# Substitutions in a minibinder against Trapa thioredoxin

The starting design is a 94-residue minibinder that lays its first and third helices against thioredoxin from Trapa. All structures and binding outcomes here are computational estimates, and none has been measured.

Target sequence: MSAQEVQDLVRGERNVPLIIDFYATWCGPCILMAQELEMLAVQYESNAMIVKVDTDDEYEFARDMQVRGLPTLYFISPDPNKEAIRTEGLVPIQMMRDIIDNEM

Starting binder sequence: GLVEYSDLSYVVQLAIFVAYQGLREYTLDDFDSEEDWEDFLEEAFDEEFVDYLEENGDDTEYSEEEEDQAFAIFYEYQLSAYEFERRMRRRRRR

Folding the sequences together gives this model.
């Protein structure tokens, strides 16, 4: 997904969490994260939006989002008053579920 | 490896995640060679991993192969973070 498309989702009104996966095709752990996110997407279906950003294609956006290592996830609440949650490294799927269920 | 990440228990997966958070600051730039860096990380990871599981793992058992796989995953994180930063630096020079 392009940086503009993701920024439109961030600014737009949603009633579900947005999860942004910053990755690169040469990043081994990113492949493992993608598998976890596929399972998460099935579990949450229409109850979360999960999008991926290739940092080689969108390096300025990745820099602006202060990505310093891969993979990096952003969890963005539909509530504009809640702060985004940022994680670096491979996040266990149960931790992702806990964030979505309890912190969004 | 013979052990997949998904075969690791949740607390072992957390141990890897936590070790990365604590050790990510030690990049290849701080070492004379990749071999020295990997050797340092292997020793440091073993200590962090064991400490975490002793505090949080409820005597969770894990095999030598599982610990070896955990380190391999951890080390891939370290390599990926280093390579990402290198690529971001190159783009600034344009």
């Amino acid at each position: 997904m392009s940086a503009q498309e993701v920024q439109d989702l961030v600014r737009g009104e949603r009633n579900v969490p947005l999860i942004i996966d910053f990755y690169a095709t040469w990043c081994g752990p990113c492949i493992l994260m993608a598998q976890e996110l596929e399972m998460l997407a099935v579990q949450y279906e229409s109850n979360a939006m999960i999008v991926k950003v290739d940092t080689d294609d969108e390096y300025e956006f990745a820099r602006d989002m202060q990505v310093r290592g891969l993979p990096t996830l952003y969890f963005i609440s539909p509530d504009p008053n809640k702060e985004a949650i940022r994680t670096e490294g491979l996040v266990p799927i149960q931790m992702m579920r806990d964030i979505i269920d309890n912190e969004m | 490896g013979l052990v997949e990440y998904s075969d690791l228990s949740y607390v072992v997966q957390l141990a890897i995640f936590v070790a990365y958070q604590g050790l990510r600051e030690y990049t290849l730039d701080d070492f004379d060679s990749e071999e020295d860096w990997e050797d340092f990380l292997e020793e440091a990871f073993d200590e962090e991993f064991v400490d975490y599981l002793e505090e949080n793992g409820d005597d969770t058992e894990y095999s030598e192969e599982e610990e070896d796989q955990a380190f391999a995953i951890f080390y891939e994180y370290q390599l990926s973070a280093y390579e990402f930063e290198r690529r971001m630096r190159r783009r600034r020079r344009r």

Binder helix 1 runs along the target from Glu88 to Met95. Helix 3 crosses target Pro29, Trp26 and the loop from Val67 to Leu70, ending near Asp56 and Tyr59. Every substitution is in the binder, and each mutant is compared with the reference, the best design so far.

## Arginine 24 to glutamine, alanine 81 to leucine, glutamate 83 to glycine

Arg24 forms a salt bridge with target Glu88, Ala81 grazes target Arg68 and Gly69, and Glu83 rests on target Trp26. The mutant is predicted to bind much more weakly, with no reliable pose. The lost salt bridge, crowding by leucine or a helix loosened by glycine could each contribute.

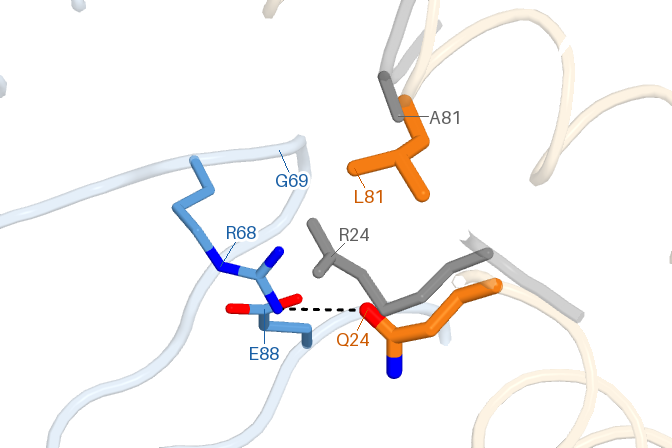
Arginine 24 to glutamine and alanine 81 to leucine near target Arg68, Gly69 and Glu88, with old side chains gray, new ones orange and target residues blue. The close-ups each come from a single predicted structure, whose polar contacts are dashed; some don't hold up in repeat predictions, and the text doesn't count them.

## Tyrosine 20 to glutamate

Tyr20 lies against target Glu88 and Gly89. Tighter binding is predicted, and this mutant becomes the reference. Glu20 hydrogen-bonds to the backbone of target Leu90, while binder Arg24 and Ser80 gain bonds to the backbone of target Arg68 and Leu70. These bonds plausibly outweigh the lost ring packing, including that of binder Tyr77 on target Pro29.

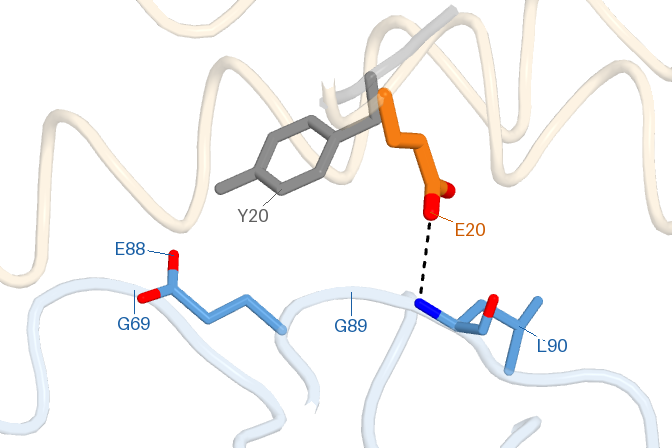
Tyrosine 20 to glutamate beside target Glu88, Gly89 and Leu90.

## Phenylalanine 17 to arginine

Phe17 covers target Val91 and Met95. Predicted binding is about the same, so the reference stands. Arginine keeps that packing and bonds to the backbone of target Glu88 and Leu90, but binder Gln21 and Glu20 lose their bonds to those residues. The trade appears even.

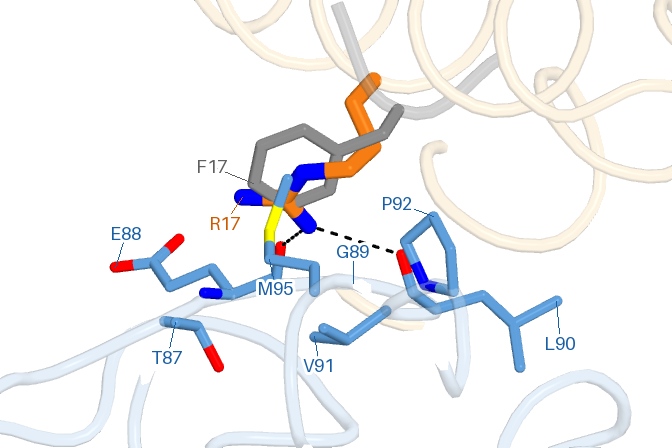
Phenylalanine 17 to arginine along target Glu88 to Pro92 and Met95.

## Phenylalanine 17 to tyrosine, glutamine 21 to tyrosine, methionine 88 to leucine

Phe17 touches target Val91 and Met95, Gln21 bonds to the target's Glu88 backbone, and binder Met88 meets target Tyr59 and Arg63. This mutant is predicted to bind far more weakly. Neither tyrosine holds a steady contact, and leucine keeps only Arg63. Helix 1 seems to lose its grip, though no single substitution can be blamed.

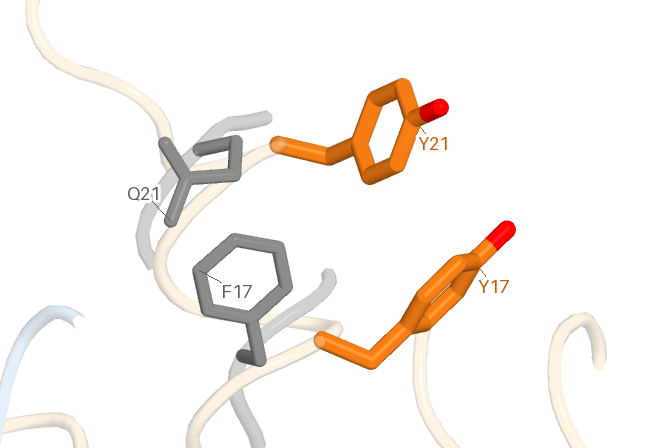
Phenylalanine 17 to tyrosine and glutamine 21 to tyrosine, with the old binder overlaid on the new pose and no target residue near enough to draw.

## Tyrosine 5 to methionine, glutamate 20 to lysine, arginine 87 to serine

Tyr5 rests on target Glu36 and Leu90, Glu20 bonds to the Leu90 backbone, and Arg87 touches target Trp26 and pairs with Asp56. Much weaker binding is predicted, and no dependable pose emerges. Disturbing three separate contact points may be too much.

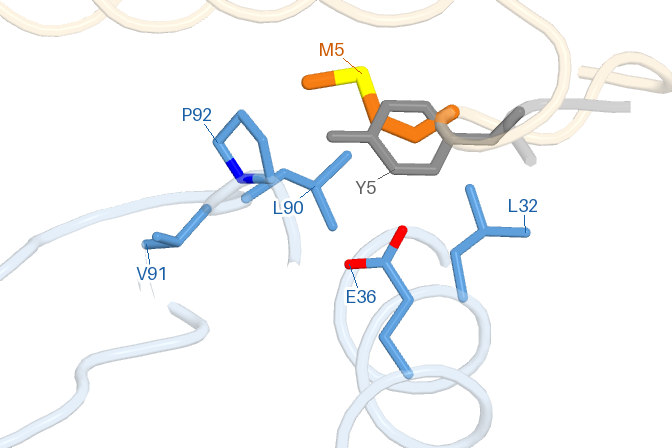
Tyrosine 5 to methionine near target Leu32, Glu36 and Leu90.

## Serine 6 to glutamine

Ser6, in a loop, has no lasting target contact. The mutant is predicted to bind about as tightly as the reference and is not kept. Glutamine reaches target Met39, a peripheral contact that apparently adds little.

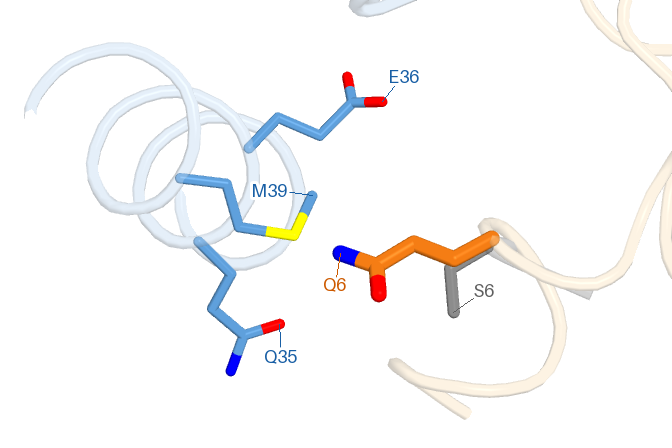
Serine 6 to glutamine near target Gln35, Glu36 and Met39.

## Tyrosine 10 to histidine, glutamine 21 to isoleucine, phenylalanine 84 to methionine

Tyr10 lies on target Pro92 and Gln94, Gln21 bonds to the target's Glu88 backbone, and Phe84 sits among target Thr55, Val67, Arg68 and Leu70. The prediction is for far weaker binding. The pose shifts, and although Met84 still fills much the same site, His10 and Ile21 make no stable contact. Losing those helix 1 anchors is a possible cause.

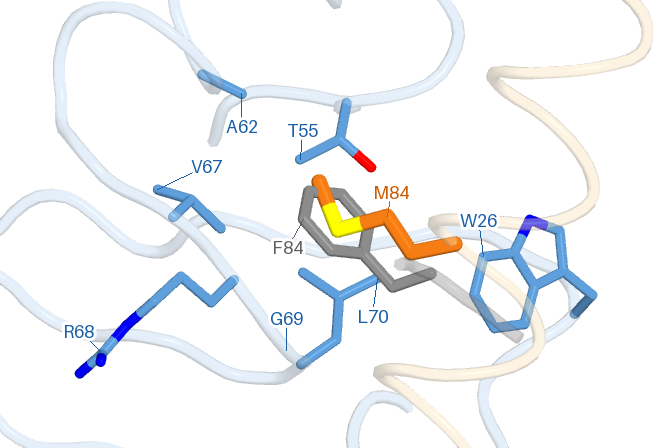
Phenylalanine 84 to methionine among target Trp26, Thr55, Val67 and Leu70.

## Leucine 14 to isoleucine, glutamate 20 to arginine, serine 80 to aspartate

Leu14 brushes target Pro92 and Met95, while Glu20 and Ser80 bond to the backbone of target Leu90 and Leu70. The mutant is predicted to bind much more weakly. Ile14 packs on Pro92 and Met95, Arg20 pairs with target Glu88, and Asp80 meets target Trp26 and Cys27. These gains probably cannot repay the lost backbone bonds and a charge placed against nonpolar residues.

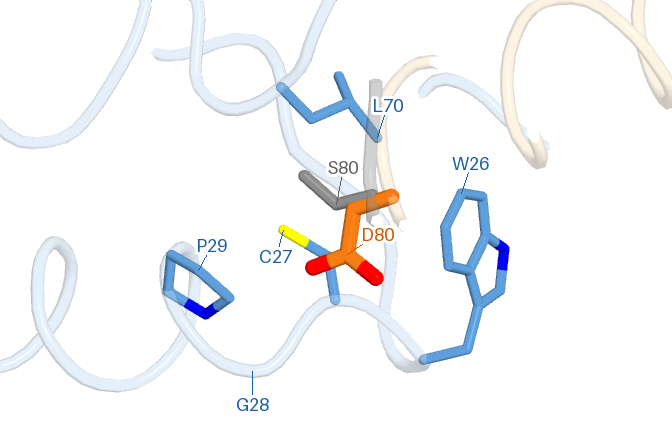
Serine 80 to aspartate near target Trp26, Cys27 and Leu70.

## Glutamate 20 to leucine, glutamate 76 to isoleucine, arginine 87 to glutamate

Glu20 bonds to the target's Leu90 backbone, Glu76 touches target Pro29, and Arg87 engages target Trp26 and Asp56. Predicted binding falls sharply. Ile76 retains Pro29, but Leu20 hardly reaches the target and Glu87 loses contact. The missing hydrogen bond and repulsion from Asp56 are both plausible causes.

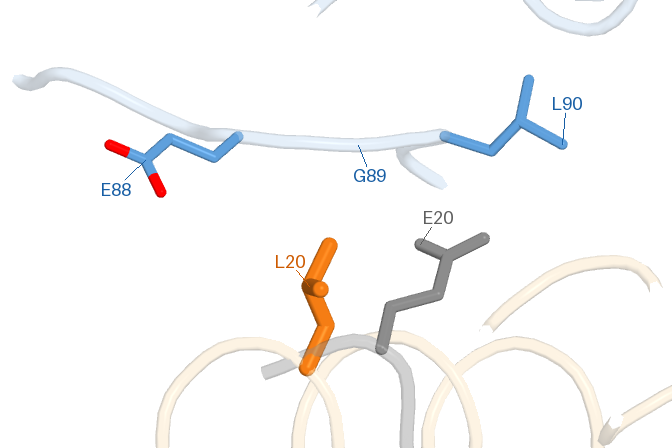
Glutamate 20 to leucine beside target Glu88, Gly89 and Leu90.

## Tyrosine 10 to lysine

Tyr10 packs against target Pro92 and Gln94. This mutant is predicted to bind far more weakly. Lysine finds no steady partner, suggesting that the broad ring against proline is an important anchor.

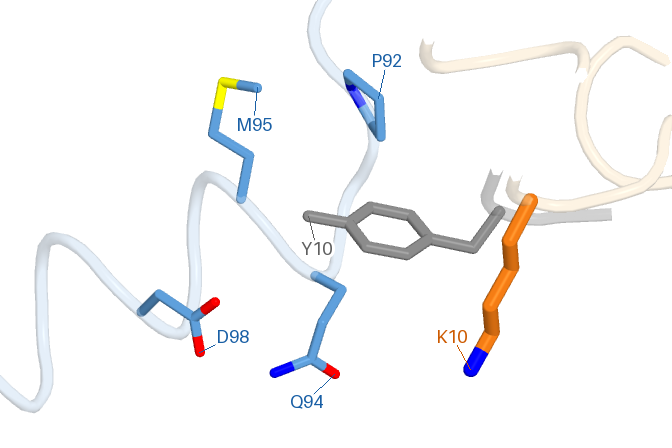
Tyrosine 10 to lysine near target Pro92, Gln94 and Met95.

## Tyrosine 5 to phenylalanine, glutamate 83 to glutamine, arginine 91 to glutamate

Tyr5 contacts target Glu36 and Leu90, Glu83 touches target Trp26, and Arg91 pairs with target Asp56 while resting on Tyr59. Weaker binding is predicted. Phe5 extends its packing to target Val91 and Pro92, and Gln83 keeps Trp26. Glu91 keeps Tyr59 but loses the salt bridge, a likely cost that this mutant does not isolate.

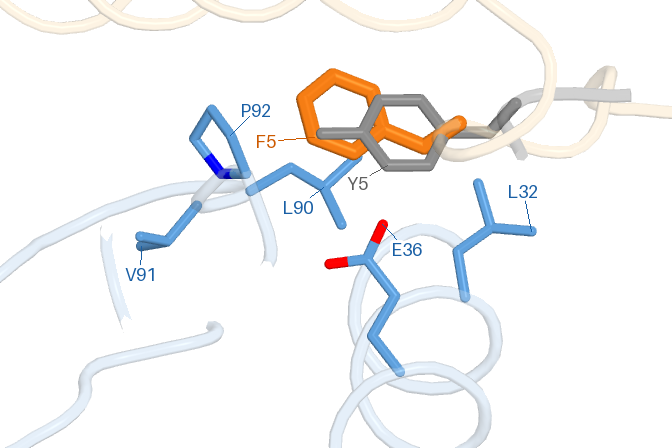
Tyrosine 5 to phenylalanine near target Glu36, Leu90, Val91 and Pro92.

## Tyrosine 5 to histidine

Tyr5 spans target Glu36 and Leu90. The mutant is predicted to bind more weakly. Histidine hydrogen-bonds to Glu36 and still touches Leu90, so the contacts do not readily explain the decline.

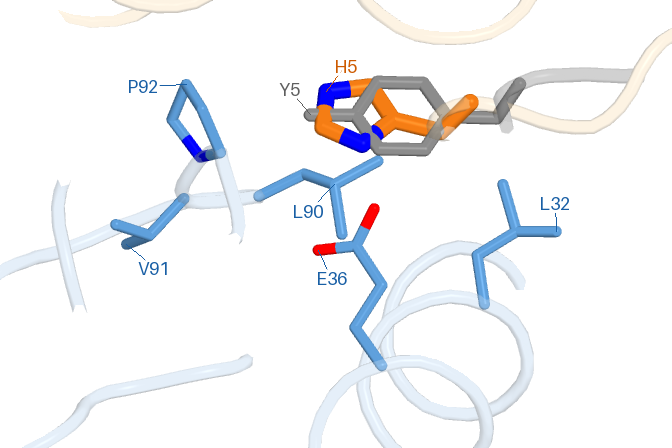
Tyrosine 5 to histidine near target Leu32, Glu36 and Leu90.

## Glutamate 83 to lysine

Glu83 leans on target Trp26. Predicted binding is essentially unchanged, and the reference stays. Lysine keeps the contact, though binder Ser80 loses its backbone bond. The tryptophan probably uses the side chain's carbon stretch more than its charge.

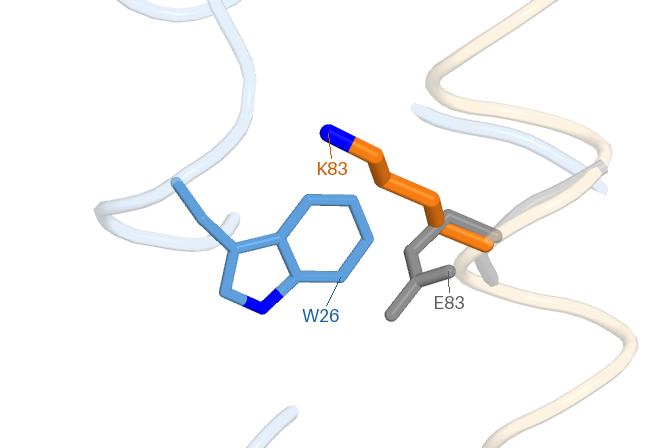
Glutamate 83 to lysine beside target Trp26.

## Glutamate 20 to lysine

Glu20 hydrogen-bonds to the backbone of target Leu90. With lysine, the binder is predicted to bind much more weakly. Lys20 bonds to the target's Glu88 backbone instead, and binder Gln21 loses its bond there. Lysine cannot accept a hydrogen bond as glutamate does and may compete with its neighbour. This substitution alone could account for the earlier loss in the mutant containing it.

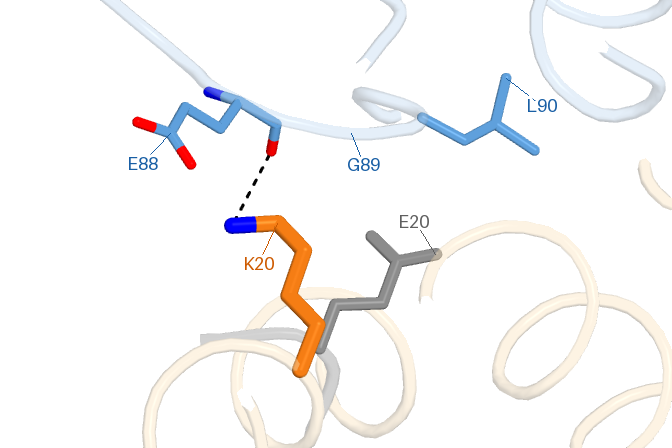
Glutamate 20 to lysine beside target Glu88, Gly89 and Leu90.

## Tyrosine 10 to isoleucine, isoleucine 73 to methionine, phenylalanine 84 to tyrosine

Tyr10 covers target Pro92 and Gln94, Ile73 skims target Leu32 and Leu90, and Phe84 nestles by target Val67 and Leu70. Far weaker binding is predicted. Met73 packs on Leu90 and Tyr84 adds a bond to the Val67 backbone, but Ile10 loses contact. As with lysine there, the missing tyrosine may be decisive.

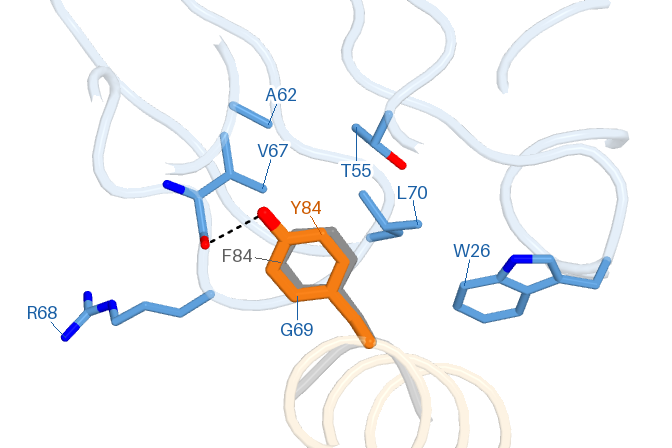
Phenylalanine 84 to tyrosine among target Thr55, Val67, Arg68 and Leu70.

## Glutamate 83 to arginine

Glu83 sits against target Trp26. The mutant is predicted to bind much like the reference, which is retained. Arginine packs on Trp26 as lysine does, again suggesting that charge matters little here.

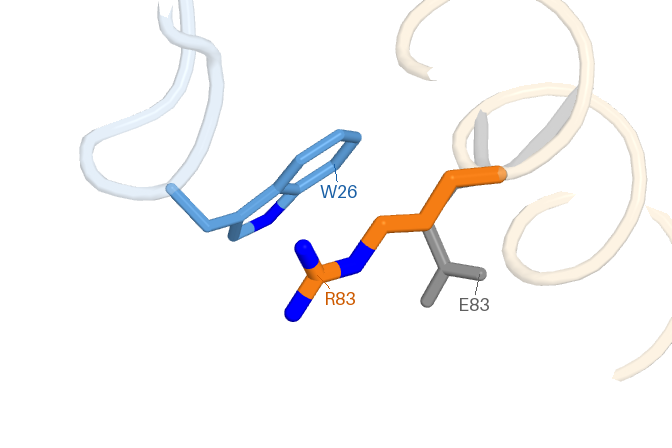
Glutamate 83 to arginine beside target Trp26.

## Phenylalanine 17 to arginine, glutamate 20 to tyrosine, glutamine 21 to asparagine

Phe17 rests on target Val91 and Met95, while Glu20 and Gln21 bond to the backbone of target Leu90 and Glu88. Binding is predicted to be much weaker, with no trustworthy pose. Arg17 is tolerated alone and Tyr20 occurs in the starting design, so the shorter Asn21 or the combination may be responsible.

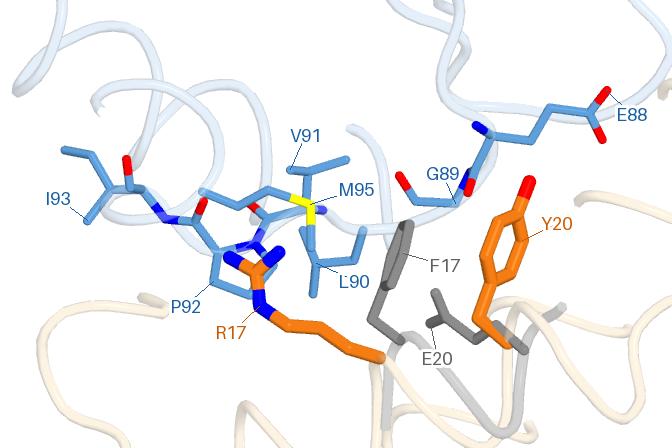
Glutamate 20 to tyrosine and phenylalanine 17 to arginine, overlaid on the reference pose near target Glu88 to Ile93 and Met95.

## Tyrosine 77 to glutamine

In the reference, Tyr77 packs on target Leu70, Glu88 and Gly89. The mutant is predicted to bind more tightly and becomes the reference. Gln77 touches target Pro29 and Gly89 and bonds to the Leu90 backbone, while binder Glu20, Arg24 and Ser80 lose their backbone bonds. A slimmer amide may fit this site better and take over Glu20's role.

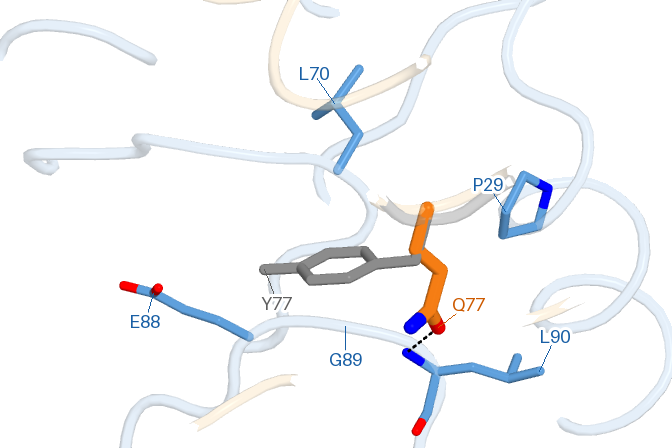
Tyrosine 77 to glutamine among target Pro29, Leu70, Gly89 and Leu90.

## Glutamate 20 to tyrosine, threonine 60 to glutamate, leucine 79 to lysine

Glu20 now only grazes target Glu88 and Gly89, and Thr60 and Leu79 have no steady target contact. Tighter binding is predicted, and all three substitutions are kept. Tyr20 packs on Glu88 and Gly89 and hydrogen-bonds to Glu88, and binder Arg24 regains the target's Arg68 backbone. With Gln77 holding Leu90, position 20 may be free to supply packing. Glu60 and Lys79 stay off the interface, but indirect effects cannot be excluded.

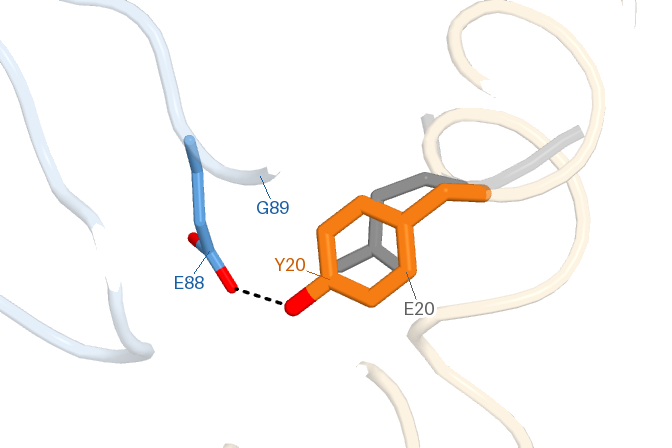
Glutamate 20 to tyrosine beside target Glu88 and Gly89.

## The final design and what the target favors

That mutant is the best overall, with a confidently modelled interface, and is predicted to bind far more tightly than the starting design. It differs from the start by Glu60, Gln77 and Lys79.

Final binder sequence: GLVEYSDLSYVVQLAIFVAYQGLREYTLDDFDSEEDWEDFLEEAFDEEFVDYLEENGDDEEYSEEEEDQAFAIFYEQQKSAYEFERRMRRRRRR

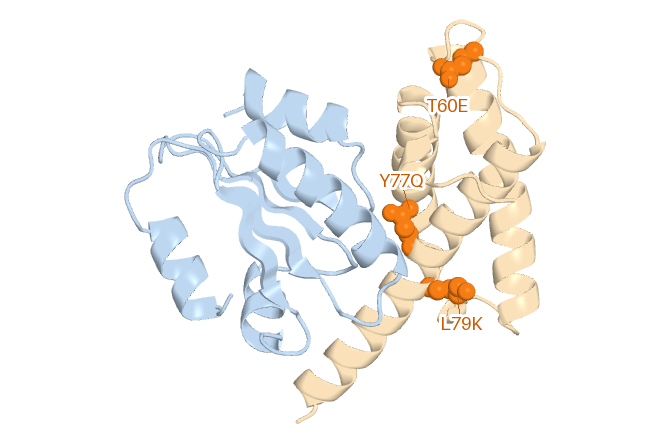
The final complex, with the target pale blue, the binder pale orange and side chains that differ from the start as orange spheres.

The predictions favor a polar partner for the backbone of target Leu90, best supplied here by binder Gln77. Position 20 appears to depend on that choice: glutamate is preferred alongside Tyr77, while tyrosine features in the best design alongside Gln77. They also favor tyrosine at binder position 10 against target Pro92, tyrosine over histidine at 5, and a long side chain at 17 over target Val91 and Met95.

The best design retains Gln21 and Arg24 at target Glu88, Phe84 by target Val67 and Leu70, and Arg87 and Arg91 at target Asp56, although these are only changed in combinations. Binder position 83 accepts a long side chain of either charge, and position 6 tolerates glutamine. The predictions argue against removing Tyr10, putting a positive charge at 20, or turning acidic residues toward target Asp56.